# Reading the interface of a minibinder against a Veillonella UPF0102 protein

The starting design is a helical minibinder of 68 residues that rests its first and third helices against the target, the UPF0102 protein HMPREF9282_01759 from Veillonella.

Target sequence, possibly one domain of the protein: MTNKELGNFGETKACEYLLHNEYEIIARNIRTRYGELDIIAKKEGVLIAVEVKTRRTGQFGLPCEAVTPLKQNHIRRSLEVYLAQYSNTEISIRFDVVEVYICNGTHHEIRHLKGCFC

Starting design: MSAEELQQEFVYLVQDGTNEELIRLAREMARQADGDPRVKRVFYAAILILAFRSPGVSKEEMEAYLRQ

Co-folded model of the target and the binder:
């Protein structure tokens, strides 16, 4: 599986996970001048930027802090641009990481890190 | 400024402006928000963004600050 195929698989599984957990998927793969937002979701009045990390099981247990401060800033700025253009509701903002761990065969596991950074 | 012009300037300032410039625009929005639902939507987006950029300031505190 190529890295591109791995990322696509992980993002698809993250969206399925979020939908199953009653999140509304607002947008995917939003490009801004600061980079790409993977998923924008909404639940209970909270707008959530979700960064998807896809990993092979041999890397299980690494800290969620793998999102660098620079990447965090780019995600934050991208969500602000999105809000300025498209959102018009009185909602809170949150930043999550969804880790997708690929297990043997077709199995995968999800770790959802809510409010992972500000 | 019209609601559309306010939104266009808002998008510009979020990307390329200073927080002081954004606050000035948001205060202009605040003056019009009660009379125009389209301006009200942009105003509340400005409150959310400015509060988020301002650690320790709630949305309610930011709105009060902008309405001064």
């Amino acid at each position: 599986m190529t890295n591109k195929e791995l990322g696509n698989f992980g993002e698809t599984k993250a969206c399925e996970y979020l939908l199953h957990n009653e999140y509304e998927i607002i947008a995917r793969n939003i490009r801004t001048r600061y980079g790409e937002l993977d998923i924008i979701a909404k639940k209970e009045g909270v707008l959530i930027a979700v960064e998807v990390k896809t990993r092979r099981t041999g890397q299980f247990g690494l800290p969620c802090e793998a999102v660098t401060p620079l990447k965090q800033n780019h995600i934050r700025r991208s969500l602000e641009v999105y809000l300025a253009q498209y959102s018009n509701t009185e909602i809170s903002i949150r930043f999550d990481v969804v880790e997708v761990y690929i297990c043997n065969g077709t199995h995968h596991e999800i770790r959802h890190l809510k409010g992972c950074f500000c | 400024m019209s609601a559309e012009e306010l939104q266009q300037e808002f998008v510009y300032l979020v990307q390329d402006g200073t927080n002081e410039e954004l606050i000035r625009l948001a205060r202009e929005m605040a003056r019009q928000a009660d009379g125009d639902p389209r301006v009200k939507r942009v105003f509340y987006a400005a409150i959310l963004i400015l509060a988020f950029r301002s650690p320790g300031v709630s949305k309610e505190e930011m709105e009060a600050y902008l309405r001064q």

Every structure and binding verdict here comes from computation, with no experimental measurement behind it.

Binder helix 1 lies along a target helix, meeting R77, E80, V81, A84 and Q85, and reaches the target loop holding R33 and Y34. Helix 3 covers R76, E80 and L83 on the same target helix, along with loop residues such as I91 and strand residues I93 and F95. Salt bridges join binder D16 to target R33 and binder R53 to target E80.

Each round mutates the baseline, meaning the best binder design so far, and is judged against it.

## The rim around target A84, N88 and I91

Round 1. What happens to binding if we go with F10→Y and R41→L?

Prediction: It gets much weaker. In the baseline, F10 on helix 1 rests on target A84, and R41 on helix 3 lies against target N88. The double mutant cannot be placed reliably on the target, and this round alone cannot divide the blame.

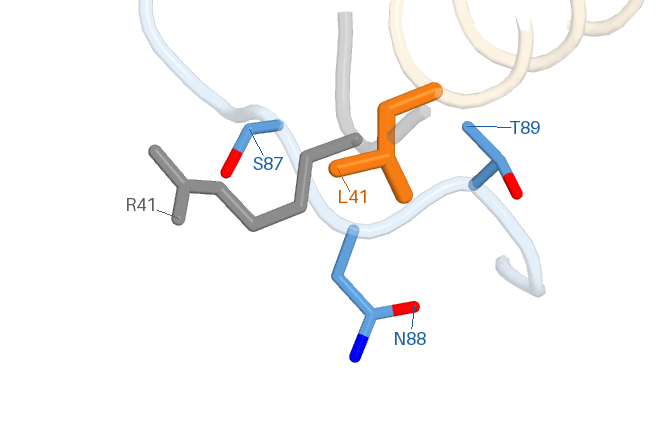
R41→L near target S87, N88 and T89, with the old side chain in gray, the new one in orange and target residues in blue. Dashes in these pictures mark polar contacts in a single prediction; some don't hold up in repeat predictions, and the text doesn't count them.

Round 2. F10→Y alone: keep or toss, binding-wise?

Prediction: Toss; binding worsens sharply. Tyrosine adds only a hydroxyl to the ring that touches target A84, yet no dependable bound arrangement remains. This small nonpolar patch may lack the room or the hydrogen-bond partner that a hydroxyl needs.

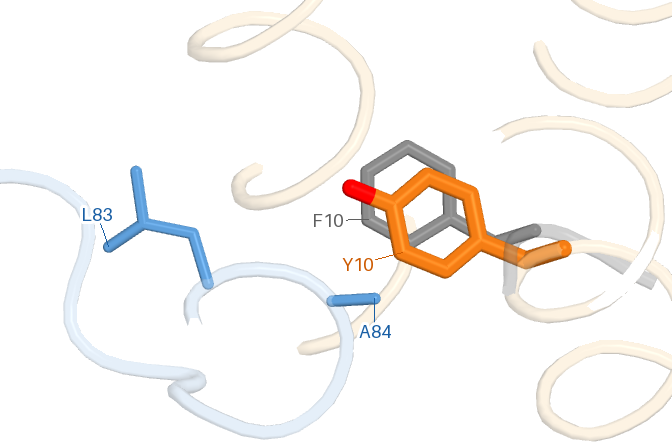
F10→Y beside target L83 and A84.

Round 3. Does the K59→F variant enhance binding to the target?

Prediction: Yes, greatly. On binder helix 4, the lysine only grazes target E90 and I91, whereas phenylalanine settles against I91. Binder L48 also gains contact with target S92, while binder V14 loses target V81. A broad nonpolar ring plausibly covers the isoleucine better than a flexible, charged chain does. K59→F joins the baseline.

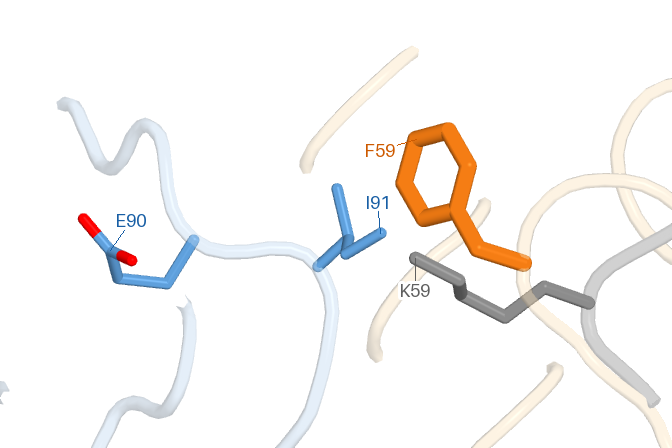
K59→F beside target E90 and I91.

## The faces of helices 1 and 3

Round 4. How would you characterise the effect of V14→L with L48→K on binding?

Prediction: Very unfavourable; binding suffers badly. Binder V14 touches target E80 and makes a backbone hydrogen bond to target R77, while binder L48 nestles among target L83, I91, S92 and I93. The variant has no convincing placement. Burying a charge in that largely hydrophobic patch is a likely cause, though the extra bulk at position 14 could contribute.

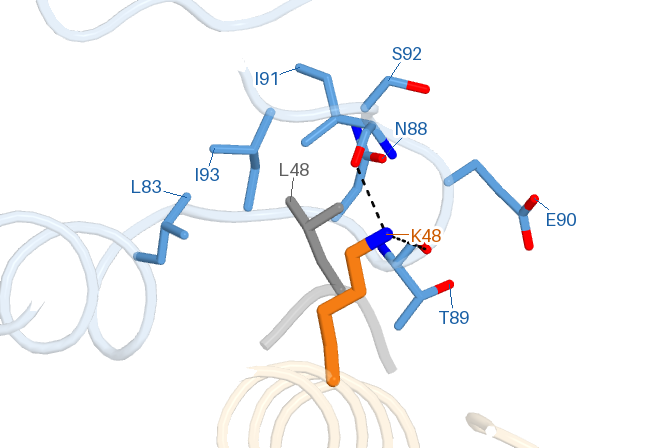
L48→K among target L83, I91, S92, I93 and nearby loop residues.

Round 5. What happens to binding with V11→L and F52→D?

Prediction: It becomes far weaker. Binder V11 sits against target A84 and Q85, and binder F52 spans target R76, I93, F95 and C118. After the mutations, the model finds no trustworthy complex. Aspartate may be ill suited to the mostly nonpolar site, or leucine may crowd the target helix; neither is tested alone.

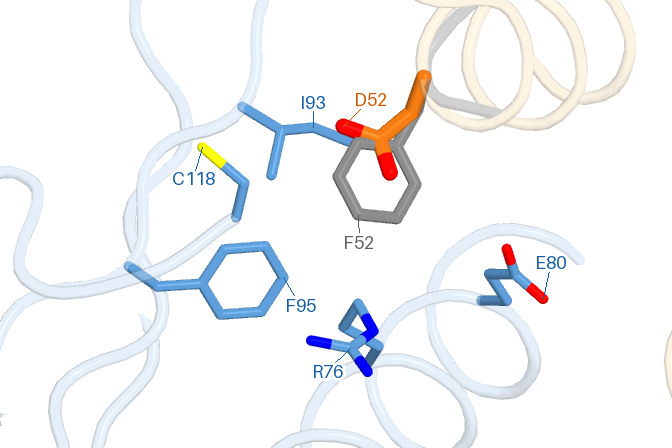
F52→D laid onto the earlier design's pose, with target R76, E80, I93, F95 and C118.

Round 6. For binding, is Y44→K one to keep or toss?

Prediction: Keep; binding improves. This helix 3 tyrosine touches target E90 in the starting design, but has no consistent partner in the current baseline, and neither does the lysine. The contacts therefore do not explain the gain. The baseline now carries Y44→K and K59→F.

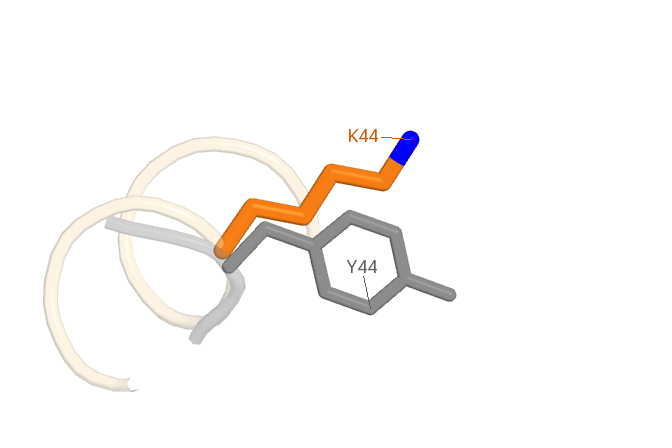
Y44→K, with no target residue close enough to be drawn.

Round 7. Does the variant with Q15→Y and R41→K enhance binding?

Prediction: No, it reduces binding severely. Binder Q15 fits against target R33 and V81 and has a backbone hydrogen bond to target R77. In this baseline, binder R41 hydrogen-bonds to target S87. The variant's position on the target is uncertain. Tyrosine could be too bulky for the glutamine's slot, and lysine keeps arginine's charge without its reach or bonding geometry, so either could be responsible.

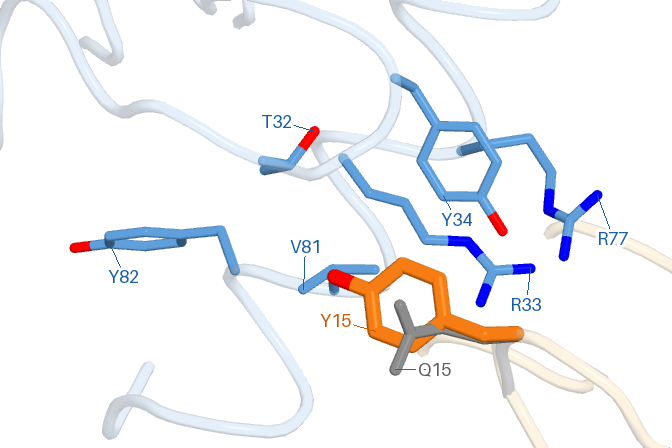
Q15→Y laid onto the earlier design's pose, with target residues including R33, Y34, R77 and V81.

## Helix 4 and the sites along the target helix

Round 8. What is the effect of F59→M on binding to the target?

Prediction: Strongly unfavourable; binding suffers. Where the ring lies against target I91, methionine only brushes E90 and I91, and binder L48 loses its own contact with I91. Binder V11 and V14 pick up target Q85 and V81 respectively, without making up the difference. Hydrophobicity alone seems insufficient at position 59.

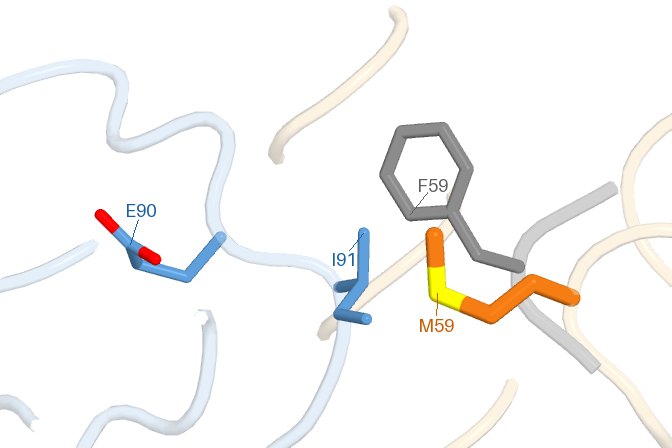
F59→M beside target E90 and I91.

Round 9. What happens to binding if we choose R41→V?

Prediction: It drops steeply. The arginine hydrogen-bonds to target S87, which a valine side chain cannot do, and the mutant has no reliable docking. The site may need a long polar side chain, and valine's modest helix propensity could add to the cost.

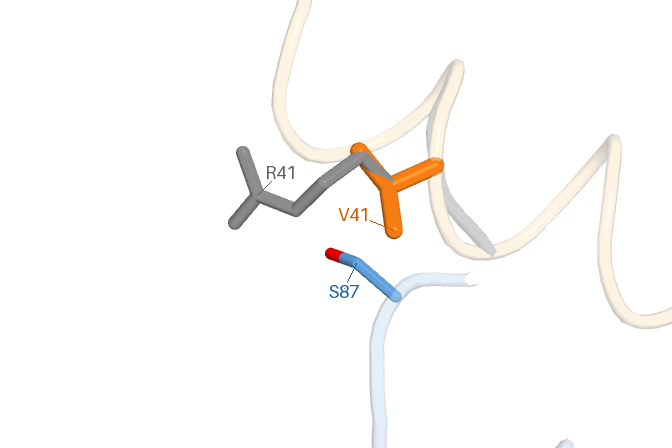
R41→V laid onto the earlier design's pose, with target S87.

Round 10. A45→T: keep or toss, as far as binding goes?

Prediction: Either; binding is about the same. The alanine on helix 3 scarcely reaches target L83, while threonine makes fuller contact. Helix 1 gains contacts with target Y34, A84 and Q85, but binder L48 and I49 both lose L83. The gains and losses may cancel, and the baseline retains A45.

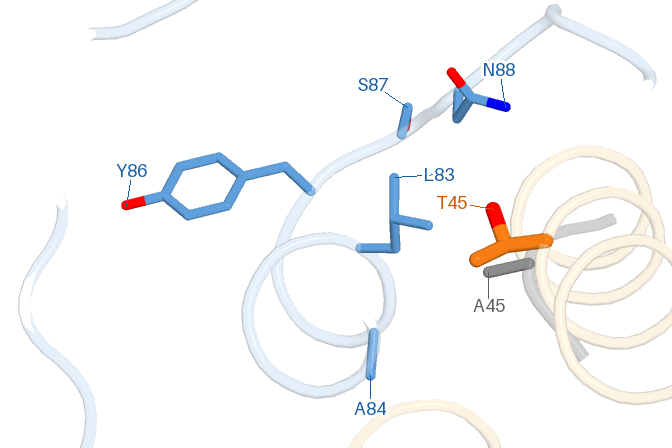
A45→T near target L83, A84, Y86, S87 and N88.

Round 11. Does Q7→F enhance binding to the target?

Prediction: No, it greatly reduces binding. The glutamine on helix 1 hydrogen-bonds to the backbone of target A84 and Q85, at the end of the target helix. With phenylalanine, no credible bound arrangement emerges. The ring cannot make those bonds, which suggests that they help hold helix 1 in register.

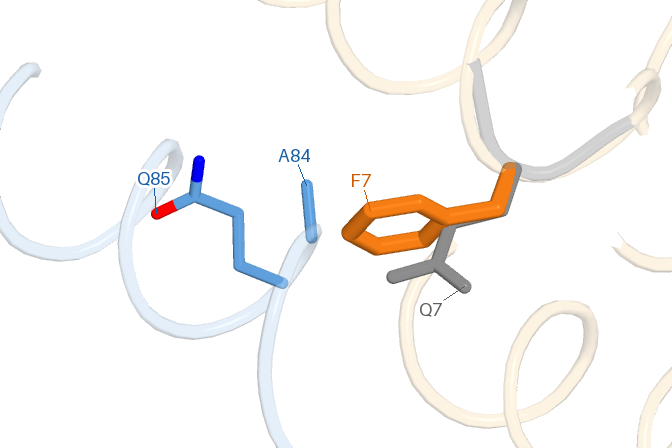
Q7→F laid onto the earlier design's pose, with target A84 and Q85.

Round 12. How would you describe the effect of F59→I on binding?

Prediction: Unfavourable; binding weakens. Isoleucine only skims target I91, where phenylalanine makes solid contact, although binder V11 gains target Q85. The shorter, branched side chain probably cannot supply the ring's surface. The contacts leave unclear why it costs less than methionine.

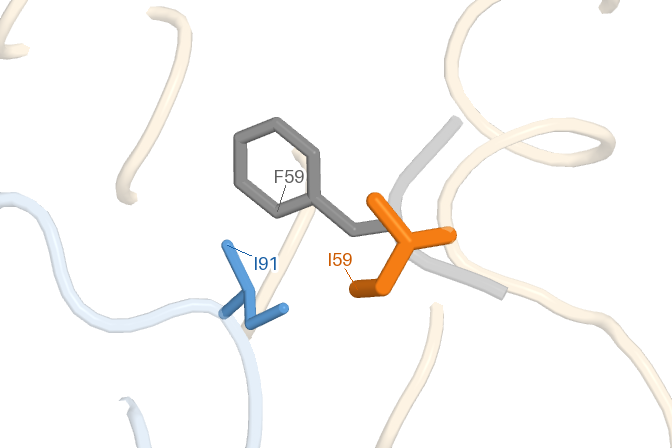
F59→I beside target I91.

Round 13. What becomes of binding if we go with F59→E?

Prediction: It gets much weaker. The ring that covers target I91 is gone, and the binder can no longer be placed with confidence. A carboxylate is a poor partner for isoleucine, and repulsion from nearby target E90 may make matters worse.

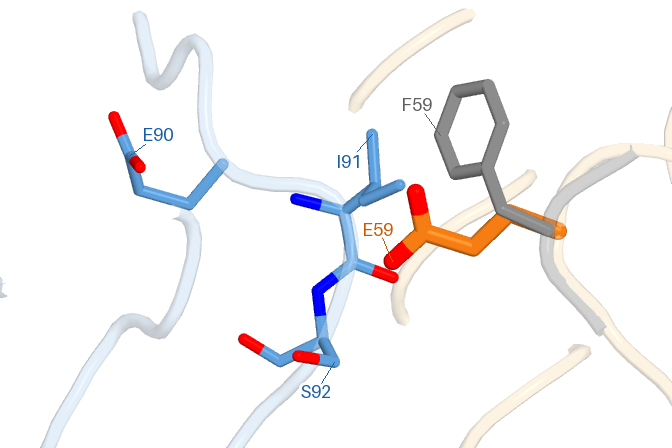
F59→E laid onto the earlier design's pose, with target E90, I91 and S92.

Round 14. F59→K: keep or toss, for binding?

Prediction: Toss; binding worsens. Restored in a design that now has K44, this lysine touches target I91 and hydrogen-bonds to its backbone. Helix 1 gains contacts with target Y34, V81 and Q85, but binder L48 loses I91. The direction agrees with round 3, and the added hydrogen bond apparently cannot replace the aromatic packing. F59 stays.

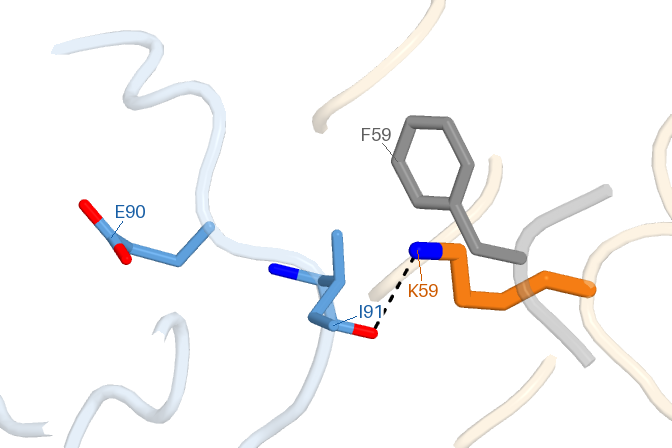
F59→K beside target E90 and I91.

## The far end of helix 3 and its loop

Round 15. Does the I49→R variant enhance binding?

Prediction: No, binding falls sharply. Binder I49 lies against target E80 and L83, and the arginine variant yields no dependable complex. Although arginine could in principle pair with E80, the site probably needs a compact nonpolar group, and binder R53 already supplies that salt bridge.

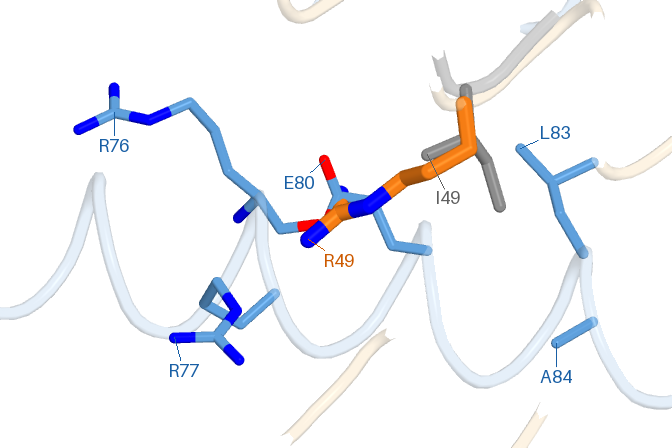
I49→R laid onto the earlier design's pose, with target R76, R77, E80, L83 and A84.

Round 16. How would you characterise the effect of F52→L with S54→Y on binding?

Prediction: Favourable; binding improves. Binder F52 touches target R76, I93, F95 and C118, of which leucine keeps only F95. Position 54, in a binder loop, has no lasting target contact as serine or tyrosine. Elsewhere, binder V14 and R53 gain packing against target V81 and E80 respectively, binder Q15 gains a backbone hydrogen bond to target Y34, and binder L48 loses target S92. The helices may settle a little differently, but neither mutation can be credited alone. Both enter the baseline.

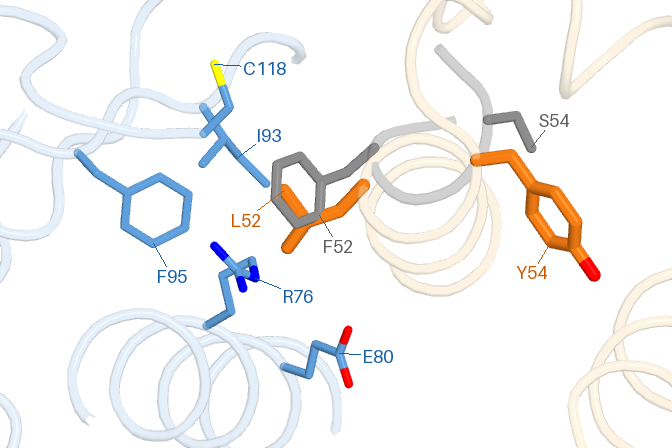
F52→L and S54→Y, with target R76, E80, I93, F95 and C118.

Round 17. What happens to binding with A51→M?

Prediction: Very little; it is roughly unchanged. The alanine has no regular target partner, and methionine just reaches target I91. Meanwhile, binder V14 loses target V81 and binder Q15 loses its backbone hydrogen bond to target R77. The extra length brings no evident benefit, so the baseline keeps A51.

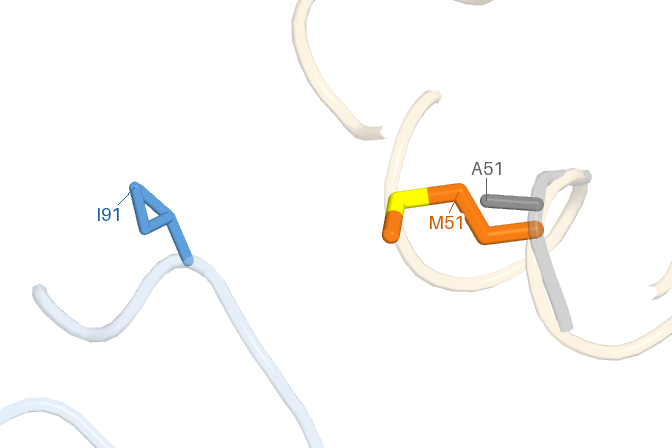
A51→M beside target I91.

## The whole interface

The best design overall is the round 16 variant, carrying Y44→K, F52→L, S54→Y and K59→F. It is predicted to bind far better than the starting design, and its interface is modelled with confidence.

Final design: MSAEELQQEFVYLVQDGTNEELIRLAREMARQADGDPRVKRVFKAAILILALRYPGVSFEEMEAYLRQ

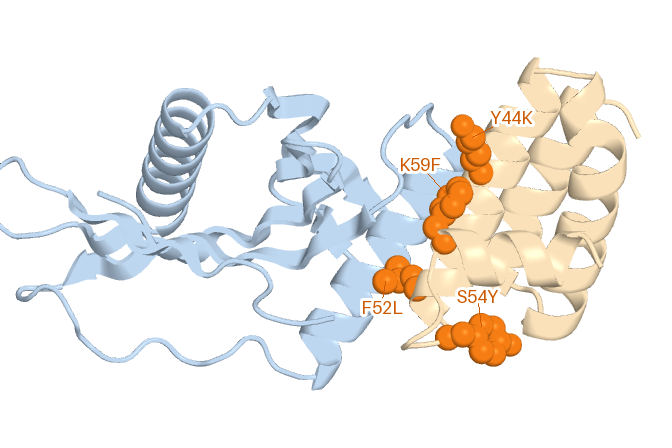
The whole final complex, with the target in pale blue, the binder in pale orange and side chains that differ from the start as orange spheres.

The predictions favour a nonpolar centre on the binder. F10, V11 and V14 follow the target helix, L48 and I49 cover the patch around target L83, and L52 meets target F95. The clearest preference is for phenylalanine at binder position 59, against target I91, where it outranks methionine, isoleucine, lysine and glutamate.

Around that centre, the favoured design keeps polar side chains: binder Q7 bonds to the backbone of target A84, binder Q15 and D16 engage target R33, binder R41 reaches target S87, and binder R53 pairs with target E80. Lysine is preferred to tyrosine at binder position 44 for reasons the contacts do not show, and L52 and Y54 are supported only as a pair.

The predictions argue against a hydroxyl on the ring at binder position 10, phenylalanine at 7, valine at 41 and charge at 49 or 59. Charge at 48 or 52 also looks best avoided, though that evidence comes only from paired mutations.